The target was an ADF-H domain-containing protein from Spiruromorpha, possibly just one domain of it.

Target sequence: MLIKGLFLPIFDWTVHGAVEMGTLKICAVPADVKDELERFRFSRKRSTNALILKIDPVKQLIVLDRKLENCDPSVISDELPVQQPRYIVISYERVHDDGRLSYPLCLILYSPPGCCPQLRVMYAGSRNNLAKECQLNKNLEIREADELTKELLESKL

Starting minibinder sequence: DDDDDDEDAEEILKLIYFIIYRQMKENGNVSKETAMKIFESFKEEFKDDGNAEILDKIIEEMMEFIDEIEARRR

Structure prediction before any mutation:
């Protein structure tokens, strides 16, 4: 084993393969969700829109939870469960100082306190694969649903 | 909850280790840049937990492991 550290004996992997301690892995984005993300990315809608995604912890797949159109950030925030994580893909209608409109895409990990460790690891670990599938410019994390505000988005986008 | 904090930290760290190692081993094409992004995501998620220092050390060890694998491929 080439890794040194406090947990080396626990993580000692042999040449013939890994010790099977569990099935936890980077969650896949299935084709139907990839198609939805593509349609979302290429939408010509002139409004703030969002997809709320979740992990199915048994199948370890990312699935669509909710589709929101023409919505304020507060509407999106109200759809978030109190003690369960979610991903939010938002196309935010931004009015620039010169009056020009743009629709930057952002992936937000909503990871409230009190979630179980496996869900926290699954969402945090799968976040960047999802961001790649969304071809995103911005990637944020929030702990409380009420952090999802216009002010937050305009400061980060 | 006498040893629960240490056991919870160990469980989280095992889960993180298995995810990264499995991704690197089974897919064979996880780049150092991709691994860094995953590690940064874990550091952000667990920064307020009691295991942040241990997580940083494991990340350093995993990065050394990735460097060694990449050197052997050259």
């Amino acid at each position: 084993m080439l890794i040194k550290g406090l947990f080396l004996p626990i993580f000692d992997w042999t040449v013939h393969g890994a010790v099977e301690m569990g099935t936890l892995k980077i969650c896949a984005v299935p084709a139907d969700v990839k198609d939805e993300l593509e349609r979302f990315r290429f939408s010509r809608k002139r409004s703030t829109n969002a997809l709320i995604l979740k992990i199915d912890p048994v199948k370890q797949l990312i699935v669509l939870d909710r589709k929101l159109e023409n919505c304020d950030p507060s509407v999106i925030s109200d759809e978030l469960p109190v003690q369960q994580p979610r991903y939010i893909v938002i196309s935010y209608e931004r009015v620039h100082d010169d009056g020009r409109l743009s629709y930057p895409l952002c992936l937000i990990l909503y990871s409230p306190p009190g979630c179980c460790p496996q869900l926290r690891v699954m969402y945090a670990g799968s976040r960047n694969n999802l961001a790649k599938e969304c071809q995103l410019n911005k990637n944020l994390e929030i702990r409380e649903a009420d952090e999802l505000t216009k002010e937050l988005l305009e400061s980060k986008l | 909850d006498d040893d629960d904090d240490d056991e919870d930290a160990e469980e989280i760290l095992k889960l993180i280790y298995f995810i990264i190692y499995r991704q690197m081993k089974e897919n064979g094409n996880v780049s150092k840049e991709t691994a860094m992004k995953i590690f940064e995501s874990f550091k952000e998620e667990f920064k307020d937990d009691g295991n942040a220092e241990i997580l940083d050390k494991i990340i350093e060890e995993m990065m050394e492991f990735i460097d060694e694998i990449e050197a052997r491929r050259r």

All structures and outcomes here were computed rather than measured, so every statement about binding is a prediction.

The first variant paired Tyr17→Gln with Ile54→Val, and in silico it left affinity about the same. In the binder's first helix, Tyr17 had lain against target Phe11 and Trp13 and hydrogen-bonded to the latter, whereas glutamine only grazed target Leu6 and Leu8. Position 54, in the third helix, brushed target Leu6 either way. The tyrosine's contacts seemed dispensable, and the starting design stayed the running best.

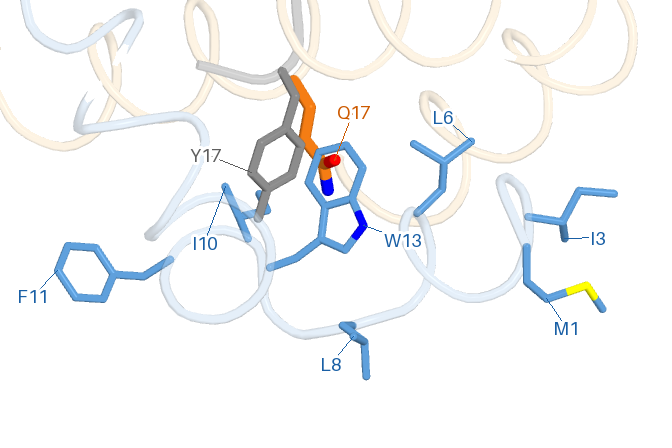
Tyr17→Gln near target Leu6, Leu8, Phe11 and Trp13, with the old side chain gray, the new one orange and target residues blue. The close-ups each come from a single predicted structure, whose polar contacts are dashed; the text follows the consensus of the predictions, so the two can differ.

Grafting Glu45→Pro and Phe46→Tyr onto the running best greatly loosened its predicted grip, leaving no reliable pose. In the binder's second helix, Glu45 had formed salt bridges with target Arg120 and Arg143 and a hydrogen bond to Ser111, while Phe46 rested on target Arg120 and Val121. Proline removes the charge and strains a helix, and tyrosine adds a polar hydroxyl, so either could have been responsible.

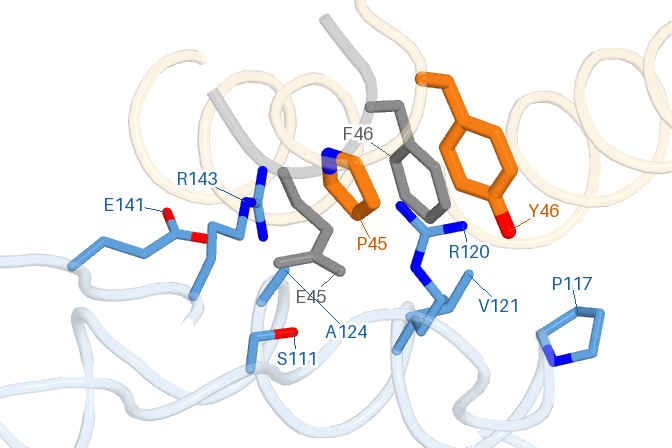
Glu45→Pro and Phe46→Tyr, laid onto the earlier pose, beside target Ser111, Arg120, Val121 and Arg143.

Honestly, the mutant with Lys14→Glu, Phe42→Tyr and Lys57→Glu looked like a big step backward in the predictions. Neither lysine had held a steady target contact, but Phe42, in the second helix, had covered target Val121, Ala124 and Gly125. That nonpolar patch may have had no place for a hydroxyl, though with two charge reversals alongside and no trustworthy pose, the cause stayed open.

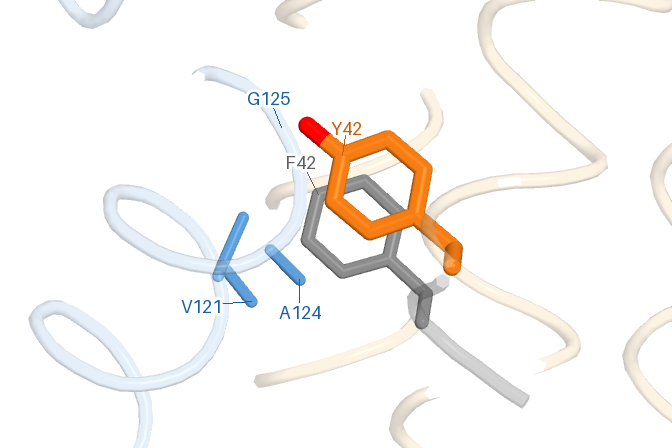
Phe42→Tyr beside target Val121, Ala124 and Gly125.

In silico, Ser41→Arg with Glu45→Ser lowered affinity sharply, and the binder could not be placed with confidence. Ser41 had hydrogen-bonded to the backbone of target Ala124. The pair removed an acid and added a bulky base near an arginine-rich surface, plausibly turning attraction into repulsion.

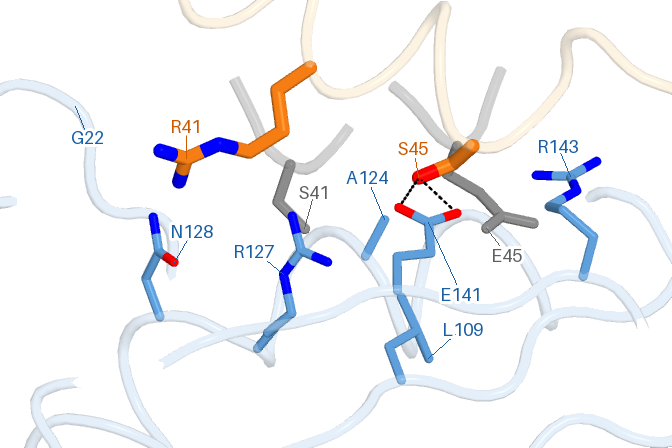
Ser41→Arg and Glu45→Ser near target Ala124, Arg127, Asn128 and Arg143.

Adding Asp5→Met and Leu55→Ile to the running best improved its modelled grip. Neither position 5, in the binder's opening loop, nor position 55, in its third helix, touched the target steadily before or after, and binder Lys37 even lost its packing against target Asn128. The contacts did not explain the gain. Both mutations were carried forward in the new running best.

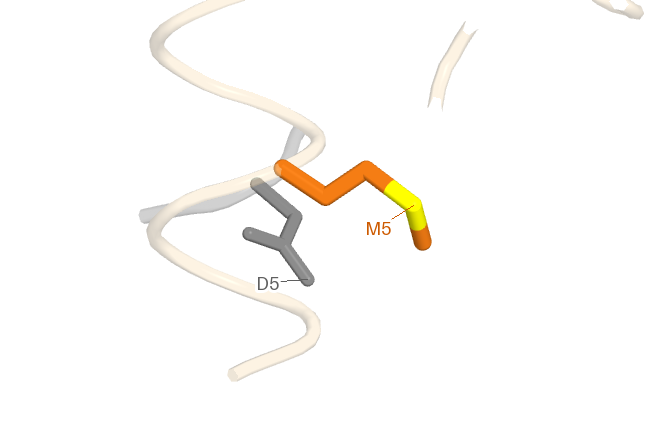
Asp5→Met, with no target residue close enough to be drawn.

The Phe18→Tyr, Glu44→Asp mutant looked like a major setback for predicted binding, with no dependable pose. Phe18, in the first helix, had leaned on target Met21, a greasy partner that might not welcome a hydroxyl. Glu44, in the second, had sat near the like-charged target Glu141, and aspartate kept that charge while being less suited to a helix.

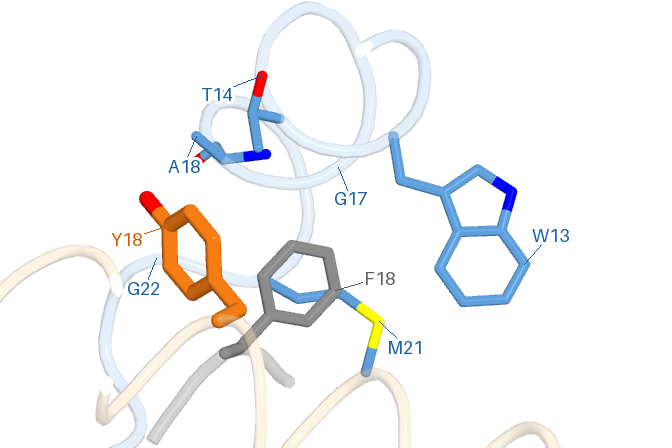
Phe18→Tyr, laid onto the earlier pose, near target Trp13, Thr14, Gly17 and Met21.

By computation, Tyr21→His with Glu61→Asp hardly altered affinity. In the first helix, histidine kept the tyrosine's contact with target Thr14 and added a hydrogen bond to it. In the third, the shorter aspartate lost Glu61's contact with target Ile3. These effects may have been small or may have cancelled, and neither mutation was kept.

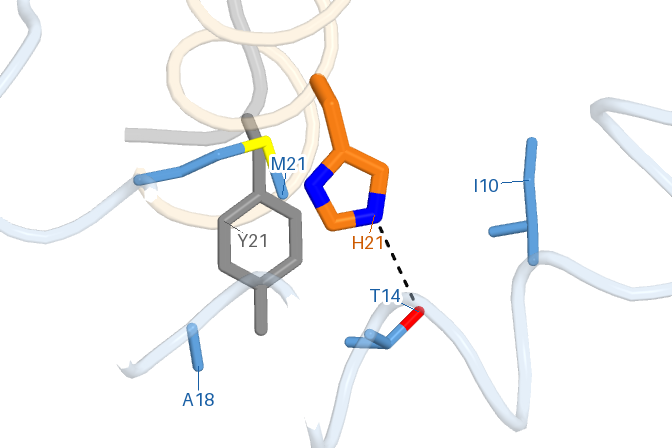
Tyr21→His near target Ile10, Thr14, Ala18 and Met21.

Putting Lys14→Phe and Glu45→Trp into the running best severely weakened its predicted hold, and no convincing pose emerged. Binder Lys14 had by now been resting on target Trp13. The likelier trouble was at position 45, where a large, neutral ring could not replace the salt bridges to target Arg120 and Arg143, though the mutations were not tested separately.

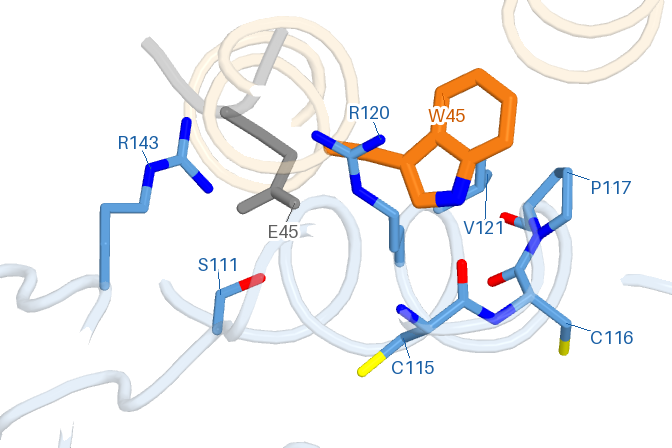
Glu45→Trp, laid onto the earlier pose, among target Ser111, Arg120 and Arg143.

Frankly, the Tyr21→Gln, Glu61→Trp mutant looked far worse in the model, which found no settled pose. The old residues had touched target Thr14 and Ile3, respectively. Both positions had just tolerated milder changes, so losing the ring at 21 or adding bulk at 61 might have gone too far.

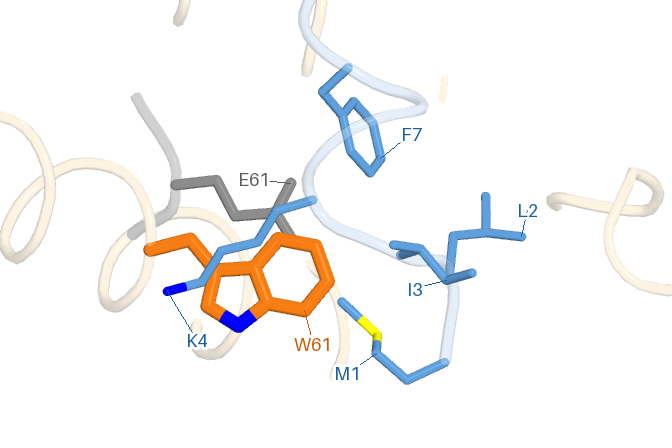
Glu61→Trp near target Met1, Ile3 and Phe7.

In silico, Tyr17→Phe with Ile19→Val lowered affinity. Position 17 left target Trp13 for Phe7, Ile10, Phe11 and Thr14. The smaller valine kept target Leu24 and reached Ile26, but lost Val121. Binder Phe18 gained target Thr14, while binder Ile12 and Ile16 came away from target Pro117 and Val121. The new contacts apparently did not make up for the first helix's poorer seating around target Val121.

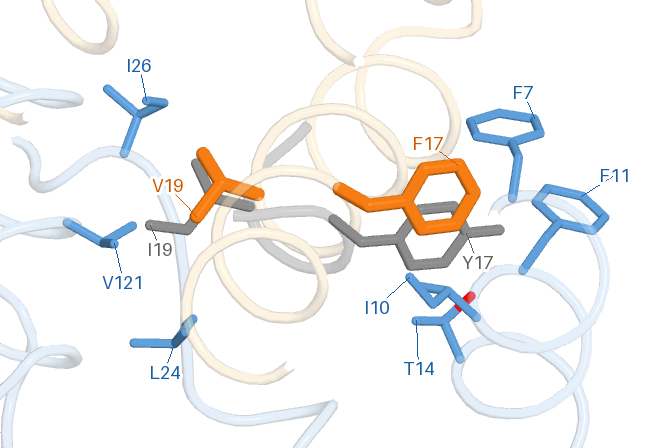
Tyr17→Phe and Ile19→Val with target Phe7, Phe11, Leu24, Ile26 and Val121.

Grafting on Glu11→Val and Ile12→Leu loosened the computed grip a great deal. Both first-helix residues had touched target Pro117, and afterward only position 12 did. Binder Leu15 also slipped off target Pro117 and Gln118, meeting Met21 instead. This suggested that the fit around the proline depended on side-chain shape as well as greasiness.

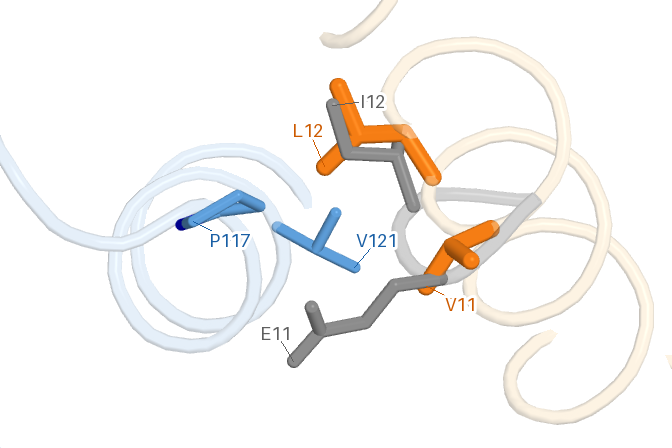
Glu11→Val and Ile12→Leu beside target Pro117 and Val121.

The mutant combining Glu44→Lys, Phe46→Asn and Glu61→Tyr looked like a long stride backward in predicted binding, with no credible pose. Lysine might have relieved the repulsion from target Glu141, but the small, polar asparagine was a poor substitute for a ring against target Arg120 and Val121. Tyrosine also added bulk near target Ile3, so blame could not be assigned.

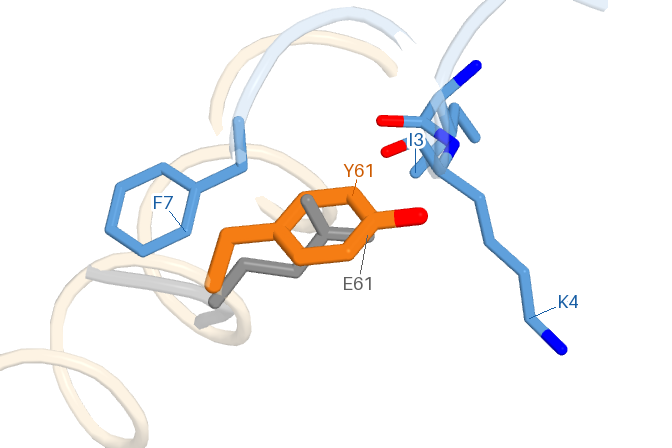
Glu61→Tyr, laid onto the earlier pose, near target Ile3, Lys4 and Phe7.

In the calculations, Phe18→Leu, Ile19→Val and Met62→Tyr cut affinity steeply and left the pose uncertain. The first two shrank side chains that had covered target Met21, Leu24 and Val121, while the last enlarged a third-helix residue touching target Phe7. Valine at 19 had now appeared in two weaker variants, hinting that isoleucine's extra carbon mattered.

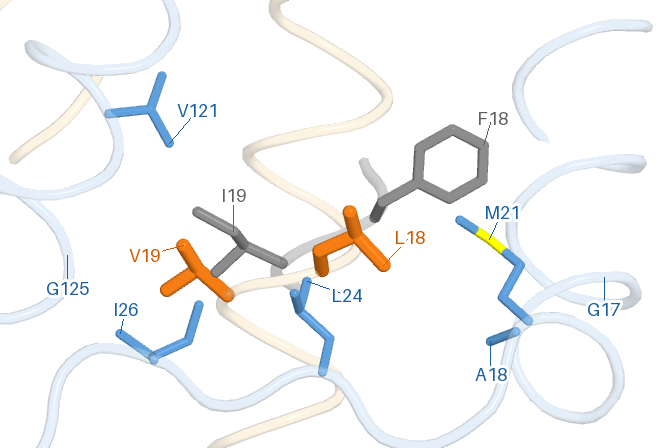
Phe18→Leu and Ile19→Val near target Met21, Leu24, Ile26 and Val121.

Bringing Glu44→Asp and Glu45→Thr into the running best greatly slackened its predicted grip, again without a reliable pose. Aspartate preserved the like charge near target Glu141, and threonine was too short and uncharged to bridge target Arg120 and Arg143. Every replacement of Glu45 had fared badly, although each came with another mutation.

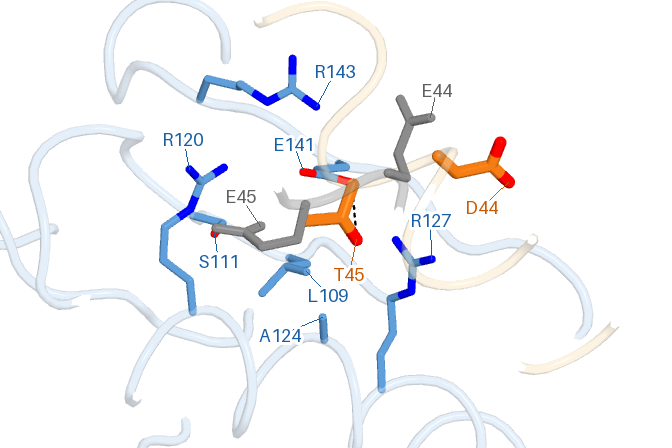
Glu44→Asp and Glu45→Thr near target Ser111, Arg120, Glu141 and Arg143.

Honestly, the Lys14→Arg, Phe42→Tyr mutant looked much worse in the predictions, and its placement was unclear. Arginine kept the charge and long reach of the lysine that had touched target Trp13. That mild swap strengthened the suspicion that a hydroxyl did not suit target Val121, Ala124 and Gly125, though Lys14 had changed in both variants carrying Tyr42.

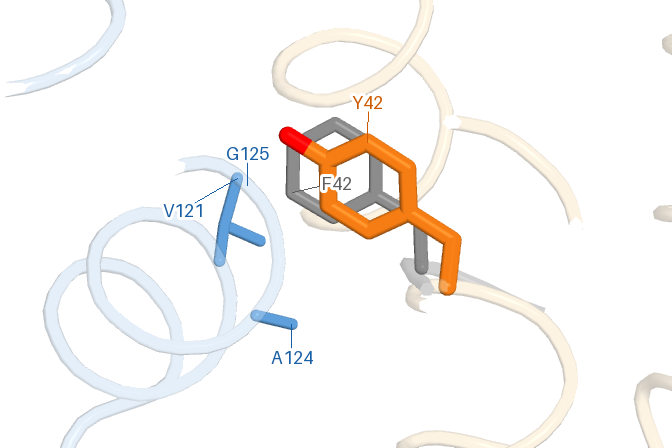
Phe42→Tyr with target Val121, Ala124 and Gly125.

In silico, Phe18→Pro with Glu44→Arg reduced affinity drastically and gave no trustworthy pose. Proline removed the ring from target Met21 and probably distorted the first helix. As with lysine earlier, any benefit from a positive charge near target Glu141 failed to rescue the variant.

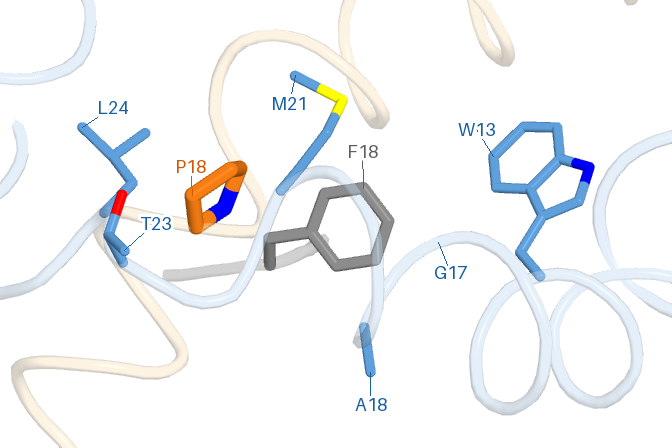
Phe18→Pro, laid onto the earlier pose, near target Trp13, Gly17 and Met21.

Grafting Tyr21→Phe and Ile54→Phe onto the running best left its modelled grip essentially unchanged. Position 21 lost its contact with target Thr14, and position 54 its faint touch on target Leu6. Those contacts seemed to contribute little, and neither mutation was kept.

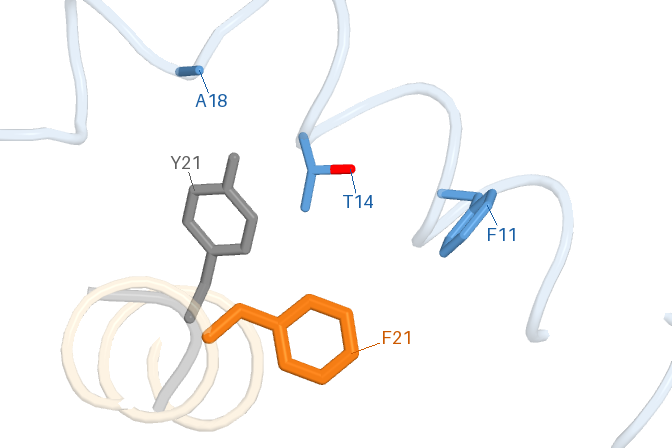
Tyr21→Phe near target Phe11, Thr14 and Ala18.

The Thr34→Glu, Asn51→Met mutant looked like an improvement in predicted binding. Neither position, in the second and third helices respectively, had a steady target contact before or after, so the contacts offered no explanation. An acid near target Lys132 or a more helix-friendly methionine might have helped. This variant became the running best.

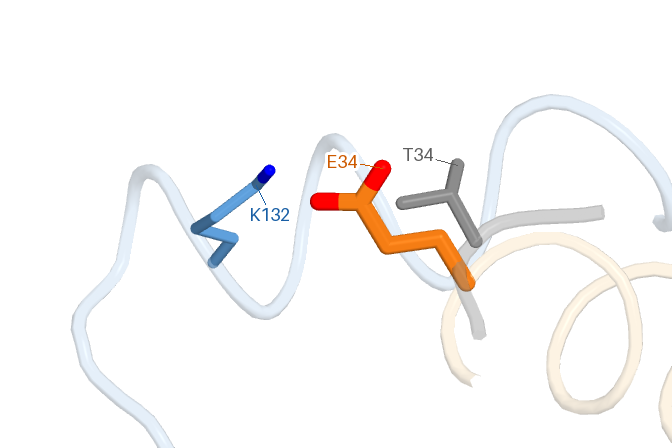
Thr34→Glu near target Lys132.

In silico, Gln23→Glu, Lys37→Glu and Ser41→Asn together raised affinity. In the first helix, Glu23 stayed against target Ile26 and added a hydrogen bond to its backbone. In the second, Asn41 traded serine's bond to the target Ala124 backbone for one to target Asn128, which position 37 now only skimmed, having lost its own hydrogen bond there. Binder Ile38 settled onto target Gly125, while binder Arg22 left target Thr23. The new bonds and added negative charge may all have contributed, and all three mutations were kept.

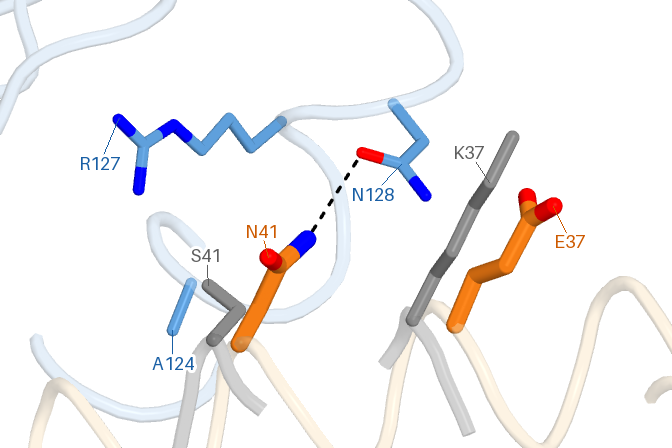
Lys37→Glu and Ser41→Asn near target Ala124, Arg127 and Asn128.

That variant was the best overall, with a confidently modelled interface and far better predicted binding than the start. It carried Asp5→Met, Gln23→Glu, Thr34→Glu, Lys37→Glu, Ser41→Asn, Asn51→Met and Leu55→Ile, and its Glu34 now formed a salt bridge with target Lys132.

Final sequence: DDDDMDEDAEEILKLIYFIIYREMKENGNVSKEEAMEIFENFKEEFKDDGMAEIIDKIIEEMMEFIDEIEARRR

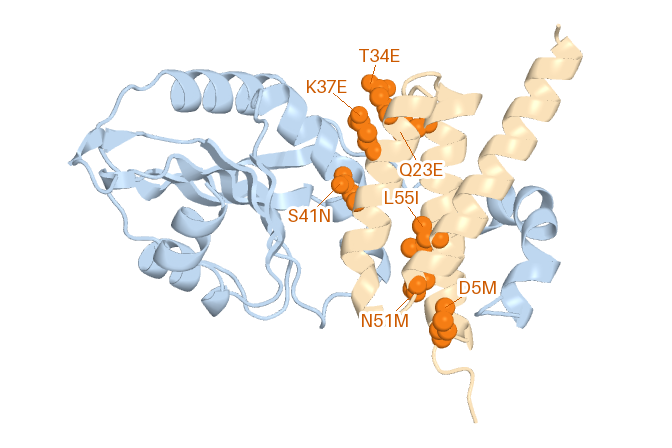
The whole final complex, with the target pale blue, the binder pale orange and side chains that differ from the start as orange spheres.

So what did this target want? Mutations always came in groups, so each position's role remained an inference, but the predictions favored a closely fitted nonpolar core on the binder's first two helices. That meant Ile12 and Leu15 at target Pro117, Phe18 on target Met21, Ile19 across target Leu24 and Val121, Phe42 over target Val121, Ala124 and Gly125, and Phe46 against target Arg120 and Val121.

Around that core, they favored acids facing the target's bases: above all Glu45 at target Arg120 and Arg143, joined by Asp49 at target Arg120 and Glu34 at target Lys132. Hydrogen-bonding side chains suited binder positions 23 and 41, opposite target Ile26 and Asn128, while positions 17, 21 and 54 tolerated some substitutions.

The predictions argued against replacing Glu45, adding hydroxyls to the core phenylalanines, shrinking or reshaping the core side chains, and putting proline in a helix. Large aromatics at 61 appeared only in much weaker variants, as did every change to Glu44, despite its like-charged neighbor, target Glu141.